Target, a MYM-type domain-containing protein from Salinigranum: MSHTKRHVSRPRPGPDWVVHDVRAYAYWRAGVDDCANCGVDVALDDDHYGMELLRHRPTTGKLGLERERFVFCSEECVDAWSH

Starting design, a 94-residue minibinder: SPEEEELKRILLRLLYEFLNSEEGRRFLRSKKREIEEYGEDEEYLKEELGSYFVQFLVKEYGLTSSEARRARKIFDKYSDEFMAIFEEYVREVQ

Backbone model:
Amino acid sequence: MSHTKRHVSRPRPGPDWVVHDVRAYAYWRAGVDDCANCGVDVALDDDHYGMELLRHRPTTGKLGLERERFVFCSEECVDAWSH
Amino acid sequence: SPEEEELKRILLRLLYEFLNSEEGRRFLRSKKREIEEYGEDEEYLKEELGSYFVQFLVKEYGLTSSEARRARKIFDKYSDEFMAIFEEYVREVQ
């Protein structure tokens, strides 16, 4: 049986993650990731959209900040994934 | 190599241009606030600085993908030098 999971959106992180930043990028780094909403390949060194989410969990260490980054092929996919 | 050292010097000068730009100042203010609230994550800051700096170069100088990759490799190889400048700027930004 073939799988077509490439079209399945990525699950959103839980409710304690807060959207920190949503923006269009002309570059982020070399590589490819898949759109969090629709699963198509997104070249990170070309125009794309990105969303950064933050979660603050104070710890006994230096850092209590956790970050997740998701990429999107289009503004429409950002909107669809966000809603 | 001599060519690589020359490119590094050029990129270091362009880093000053980025950090003195409006985009760079907004980046510095944002990171200063994060560092003050949550502490410094040097590895994360290196990644972000490299990404935003090379994006600035792509936008301002029209780098090809190949040129952006090369700039990023030089940044990564000499990241301590780039970070030293960034750290000075983040301490002083208003």

The site comprised a target loop bearing A26, Y27 and W28, and strands bearing H20, R23, Y25, E52, H56, L63, L65 and R67. Binder helix 3 lay against the target's aromatic Y25, Y27 and W28, helix 4 also met the loop, and helix 2 faced the strands. All structures were computed rather than measured, so every effect on binding described here is a prediction.

## Trial 1: Q55E

Q55E, in binder helix 3, gave a poorer predicted binder than the start. Q55 had rested against target Y25 and Y27 and hydrogen-bonded to the A26 backbone, whereas the variant could not be placed reliably. Glutamate has a similar shape but is charged and cannot donate a hydrogen bond, which may explain the loss.

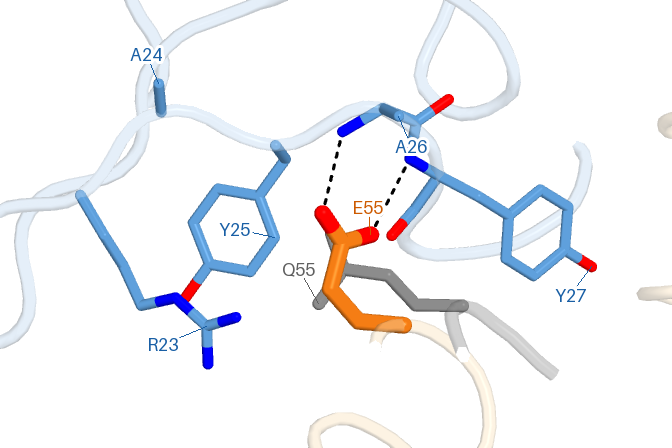
Q55E near target Y25, A26 and Y27, with the old side chain in gray, the new one in orange and target residues in blue. Only one of the repeated predictions is pictured each time, with dashes for its possible hydrogen bonds; the text follows the consensus of the predictions, so the two can differ.

## Trial 2: E40F

The replacement E40F, in a binder loop, made a poorer predicted binder. E40 had only grazed target L63, yet with phenylalanine the binding mode became uncertain. So faint a contact did not explain the result.

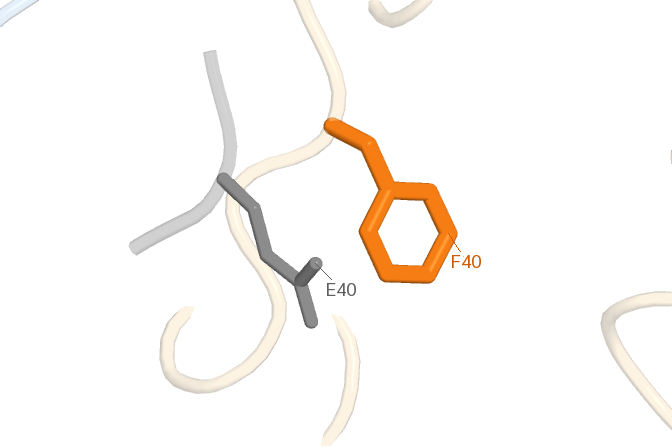
E40F, with no target residue near enough to draw.

## Trial 3: S51W

With S51W in helix 3, the design was a poorer predicted binder. Serine had lain against target W28 and hydrogen-bonded to its backbone, while the variant had no dependable placement. Tryptophan probably demanded too much room, besides removing the hydroxyl.

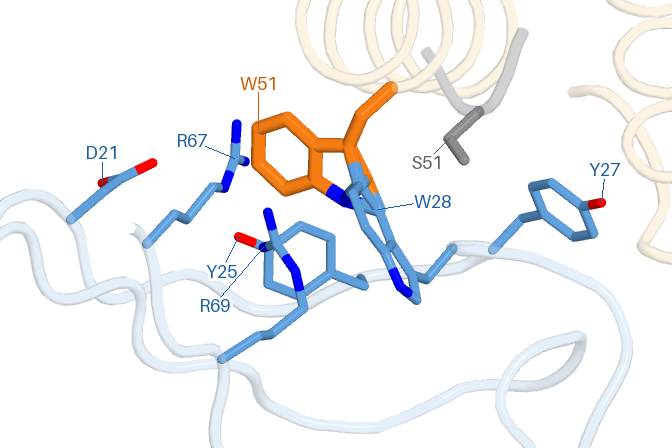
S51W among target residues including Y25, Y27 and W28.

## Trial 4: Q55M

Q55M yielded a poorer predicted binder, with no well-defined complex. Methionine could in principle cover the rings of target Y25 and Y27 as glutamine had, but it lacks an amide to bond with the A26 backbone, a likely cause of the decline.

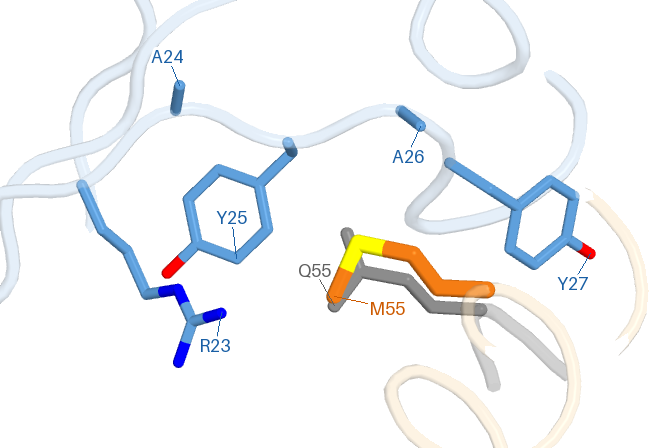
Q55M beside target residues R23 to Y27.

## Trial 5: V54L

The helix 3 variant V54L was a poorer predicted binder. V54 had sat against target Y27, and no trustworthy arrangement emerged with leucine. Since both side chains are hydrophobic, the longer reach or different branching may have spoiled the fit to the ring.

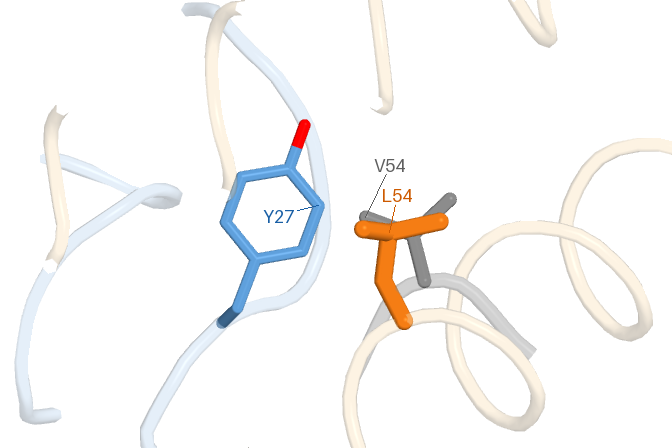
V54L next to target Y27.

## Trial 6: Q55V

Q55V produced a poorer predicted binder. Glutamine's contacts with target Y25, A26 and Y27 gave way to an unresolved interface. Valine's branched, nonpolar side chain offers the target backbone no hydrogen bond, which plausibly mattered here.

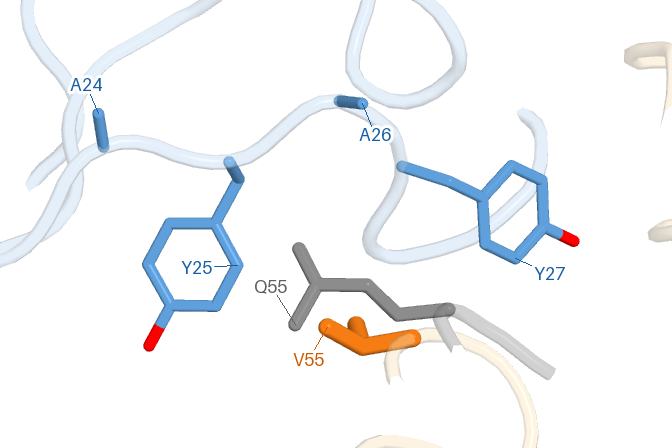
Q55V with target A24, Y25, A26 and Y27.

## Trial 7: V54S

A poorer predicted binder resulted from V54S, and its position on the target was uncertain. Serine has little of the nonpolar surface that valine had presented to target Y27. Together with V54L, this suggested that both size and hydrophobicity counted at this position.

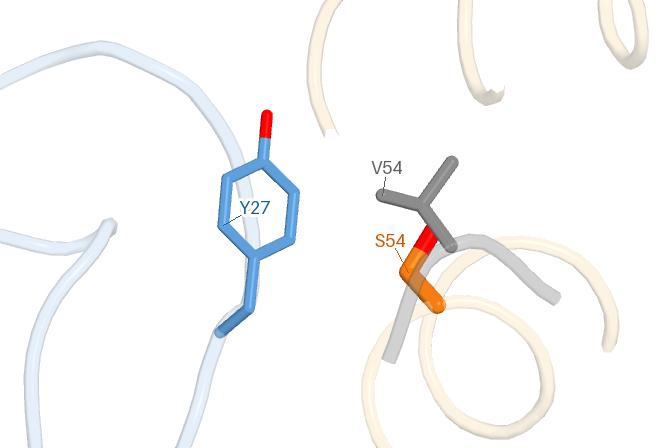
V54S alongside target Y27.

## Trial 8: E40Y

E40Y made the design a poorer predicted binder, without a credible docking arrangement. The marginal contact of E40 with target L63 again offered no explanation, although the matching result with phenylalanine suggested that aromatic rings did not suit this loop position.

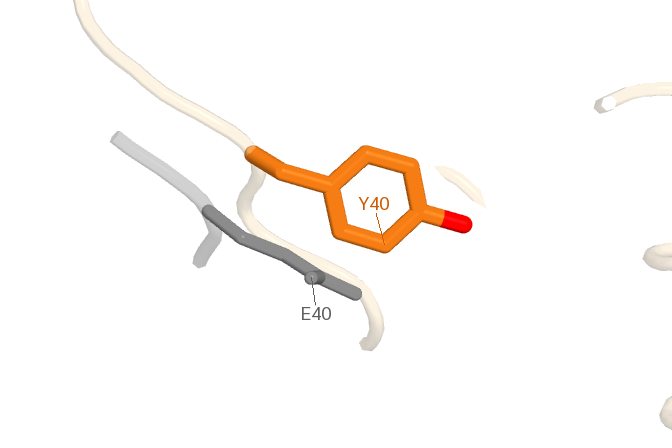
E40Y, with no target residue within drawing range.

## Trial 9: Q55L

The Q55L variant was a poorer predicted binder and could not be located on the target with confidence. Like methionine and valine, leucine could not reproduce glutamine's hydrogen bond to target A26. Hydrophobicity alone appeared insufficient, despite the neighboring target tyrosines.

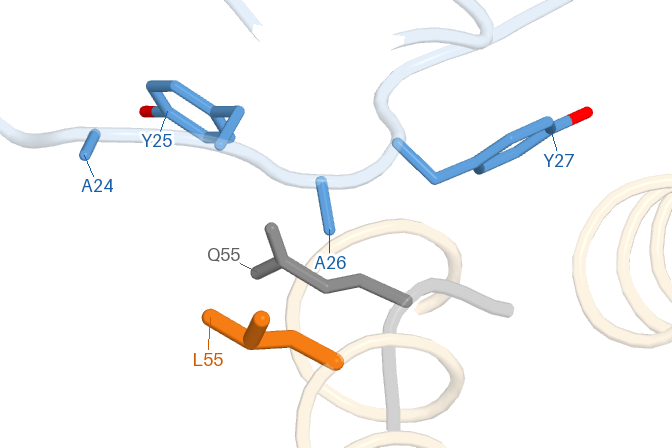
Q55L near target residues A24 to Y27.

## Trial 10: S51I

S51I gave a poorer predicted binder, leaving the starting design as the current lead. No reliable complex was obtained. Isoleucine adds branched bulk and lacks a hydroxyl, so it probably prevented the close, hydrogen-bonded approach that serine had made to target W28.

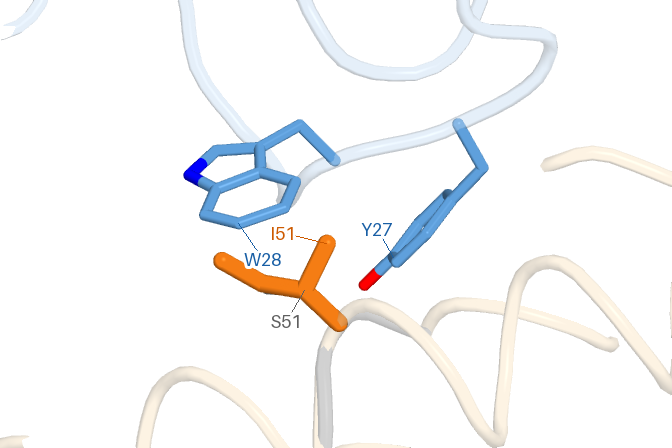
S51I laid onto the earlier design's pose, beside target Y27 and W28.

## Trial 11: E40P

E40P produced a far better predicted binder, which became the current lead. Proline only brushed target L63, as glutamate had, but elsewhere binder R72 gained a hydrogen bond to target Y27. Proline restricts the backbone and may have steadied the loop between helices 2 and 3, helping to position the helices. Charge removal alone was an unlikely cause, since E40F and E40Y had also removed it.

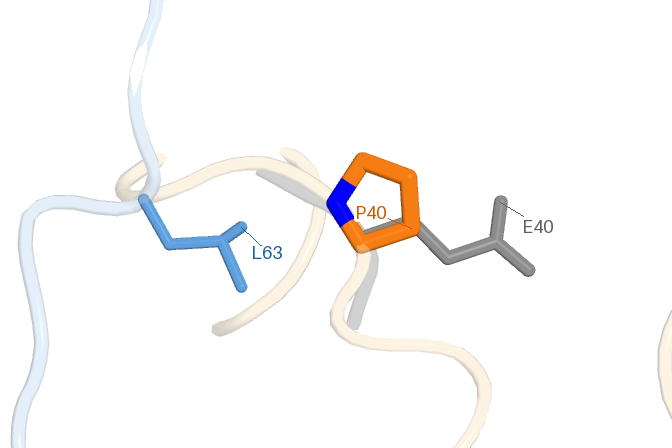
E40P near target L63.

## Trial 12: S30D

Adding S30D in helix 2 gave a better predicted binder, and the replacement was kept. Serine had made no consistent contact with the target, whereas aspartate lightly touched target H20. A carboxylate can accept a hydrogen bond from histidine, so the pairing was chemically reasonable, though the slight contact made this explanation tentative.

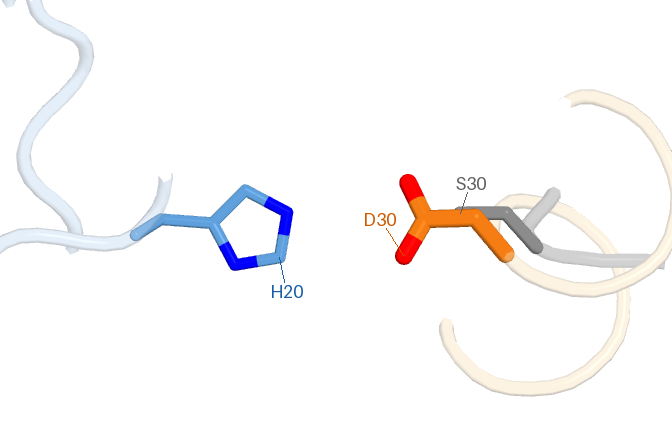
S30D beside target H20.

## Trial 13: E34D and G50K

Together, E34D in helix 2 and G50K in helix 3 made a far poorer predicted binder, and neither was retained. E34 had leaned on target L65 and formed a salt bridge with target R67, while G50 had just reached target Y27. The variant's placement was unreliable. Aspartate may have been too short to keep those contacts, or lysine may have crowded Y27, but the two effects could not be separated.

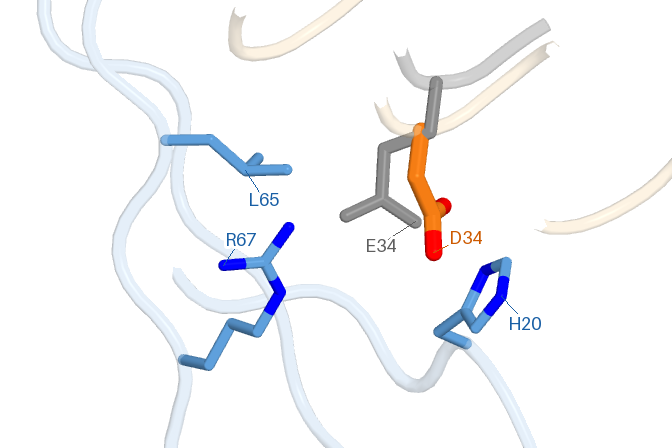
E34D laid onto the earlier design's pose, with target H20, L65 and R67.

## Trial 14: Q55N

With Q55N, the design was a better predicted binder and became the current lead. Glutamine had hydrogen-bonded to the backbone of target A26, whereas asparagine bonded to the backbones of both A26 and Y27. Packing against target Y27 persisted, that against Y25 was not seen in this model, and binder V58 gained contact with target A26. The shorter side chain apparently placed the amide more favorably, and that group was what glutamate, methionine, valine and leucine had all lacked.

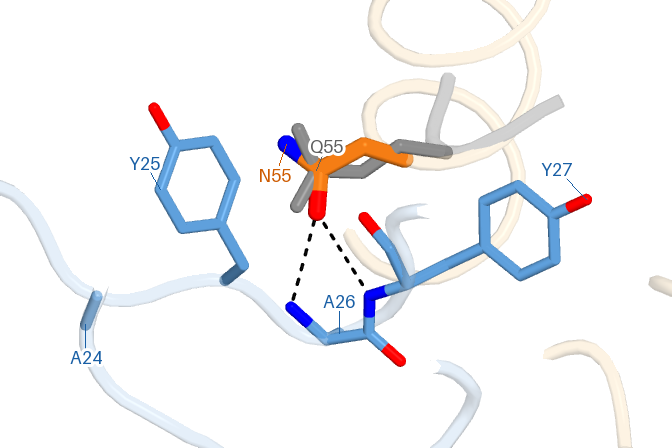
Q55N alongside target A24, Y25, A26 and Y27.

## Trial 15: Y38V and Y52L

The pair Y38V in helix 2 and Y52L in helix 3 yielded a better predicted binder, and both were carried forward. Y38 had hydrogen-bonded to target H56 and lain against H56, G64 and L65. Valine instead met target L63 and L65, a natural match for an aliphatic side chain. Y52 had contacted target R23, Y25 and W28, with a hydrogen bond to Y25, and leucine kept only the packing against W28.

Elsewhere, binder E37 gained a hydrogen bond to target H56, and a potentially repulsive approach of binder R26 to target R23 disappeared, although binder Y44 lost its hydrogen bond to target R67. The smaller side chains may have let the helices settle differently, but neither replacement could be credited alone.

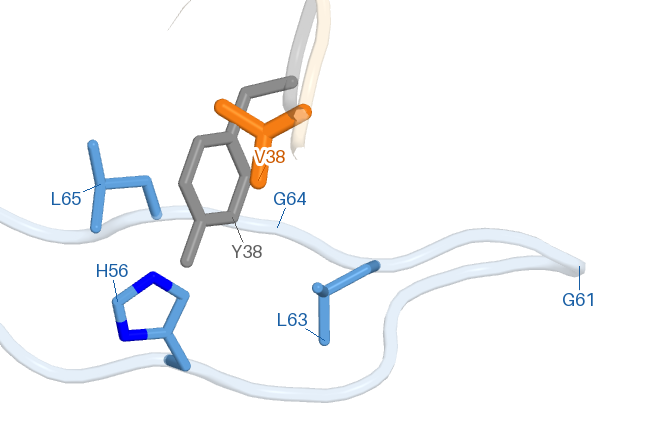
Y38V among target residues including H56, L63 and L65.

## Trial 16: K59F

K59F, in helix 3, gave a poorer predicted binder and was not kept. Lysine had only skimmed target A24 and A26, while phenylalanine pressed against target Y25 and A26. However, binder R72 lost its hydrogen bond to target Y27, suggesting that the added packing disturbed the fit elsewhere.

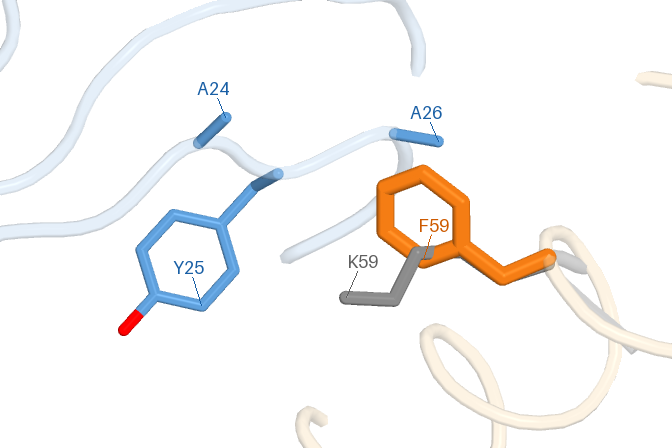
K59F next to target A24, Y25 and A26.

## Trial 17: S51I and N55W

Combining S51I with N55W resulted in a far poorer predicted binder, so the current lead stood. S51 and N55 had together hydrogen-bonded to the target backbone from A26 to W28 and nestled against the nearby rings. The variant had no convincing bound arrangement, probably because bulky side chains disrupted this close fit. S51I had already been unfavorable alone, but the share due to N55W was unknown.

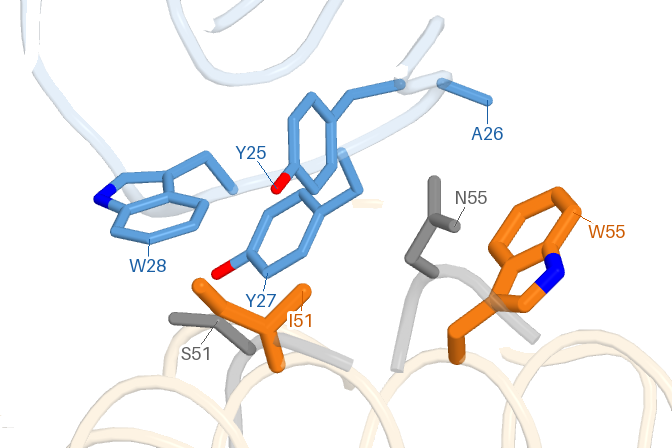
N55W and S51I with target Y25, A26, Y27 and W28.

## The final design

The overall best design came from trial 15. It carried S30D, Y38V, E40P, Y52L and Q55N, and was a far better predicted binder than the start, with a confidently modeled interface.

Final sequence: SPEEEELKRILLRLLYEFLNSEEGRRFLRDKKREIEEVGPDEEYLKEELGSLFVNFLVKEYGLTSSEARRARKIFDKYSDEFMAIFEEYVREVQ

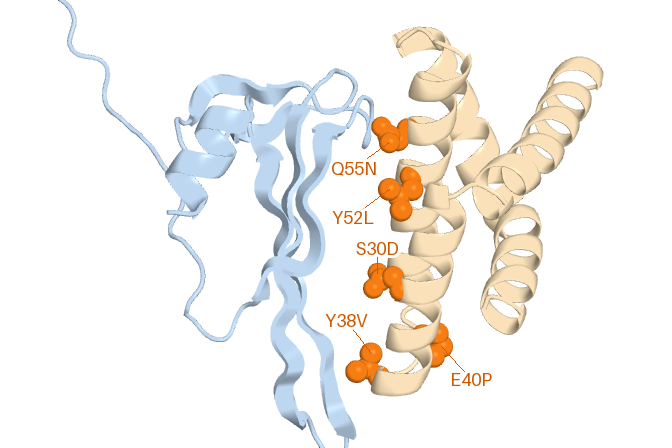
The final complex, with the target in pale blue, the binder in pale orange and side chains that differ from the start as orange spheres.

At the center of the site, the predictions favored small polar side chains that hydrogen-bond to the target backbone from A26 to W28: serine at binder position 51 and an amide at 55, with asparagine preferred. Around them, the aliphatic binder residues L52, V54 and V58 covered target W28, Y27 and A26, respectively, while binder A68 and R72 also engaged Y27.

Along the strands, the favored design set binder V38 against target L63 and L65. The acidic binder residues E23 and E34 formed salt bridges with target R23 and R67, and binder D30 and E37 hydrogen-bonded to target H20 and H56. Proline was favored at binder loop position 40, despite scarcely meeting the target.

On the binder, the predictions argued against bulk at 51, hydrophobic or acidic residues at 55, leucine or serine at 54, aromatic rings at 40, phenylalanine at 59, and E34D combined with G50K.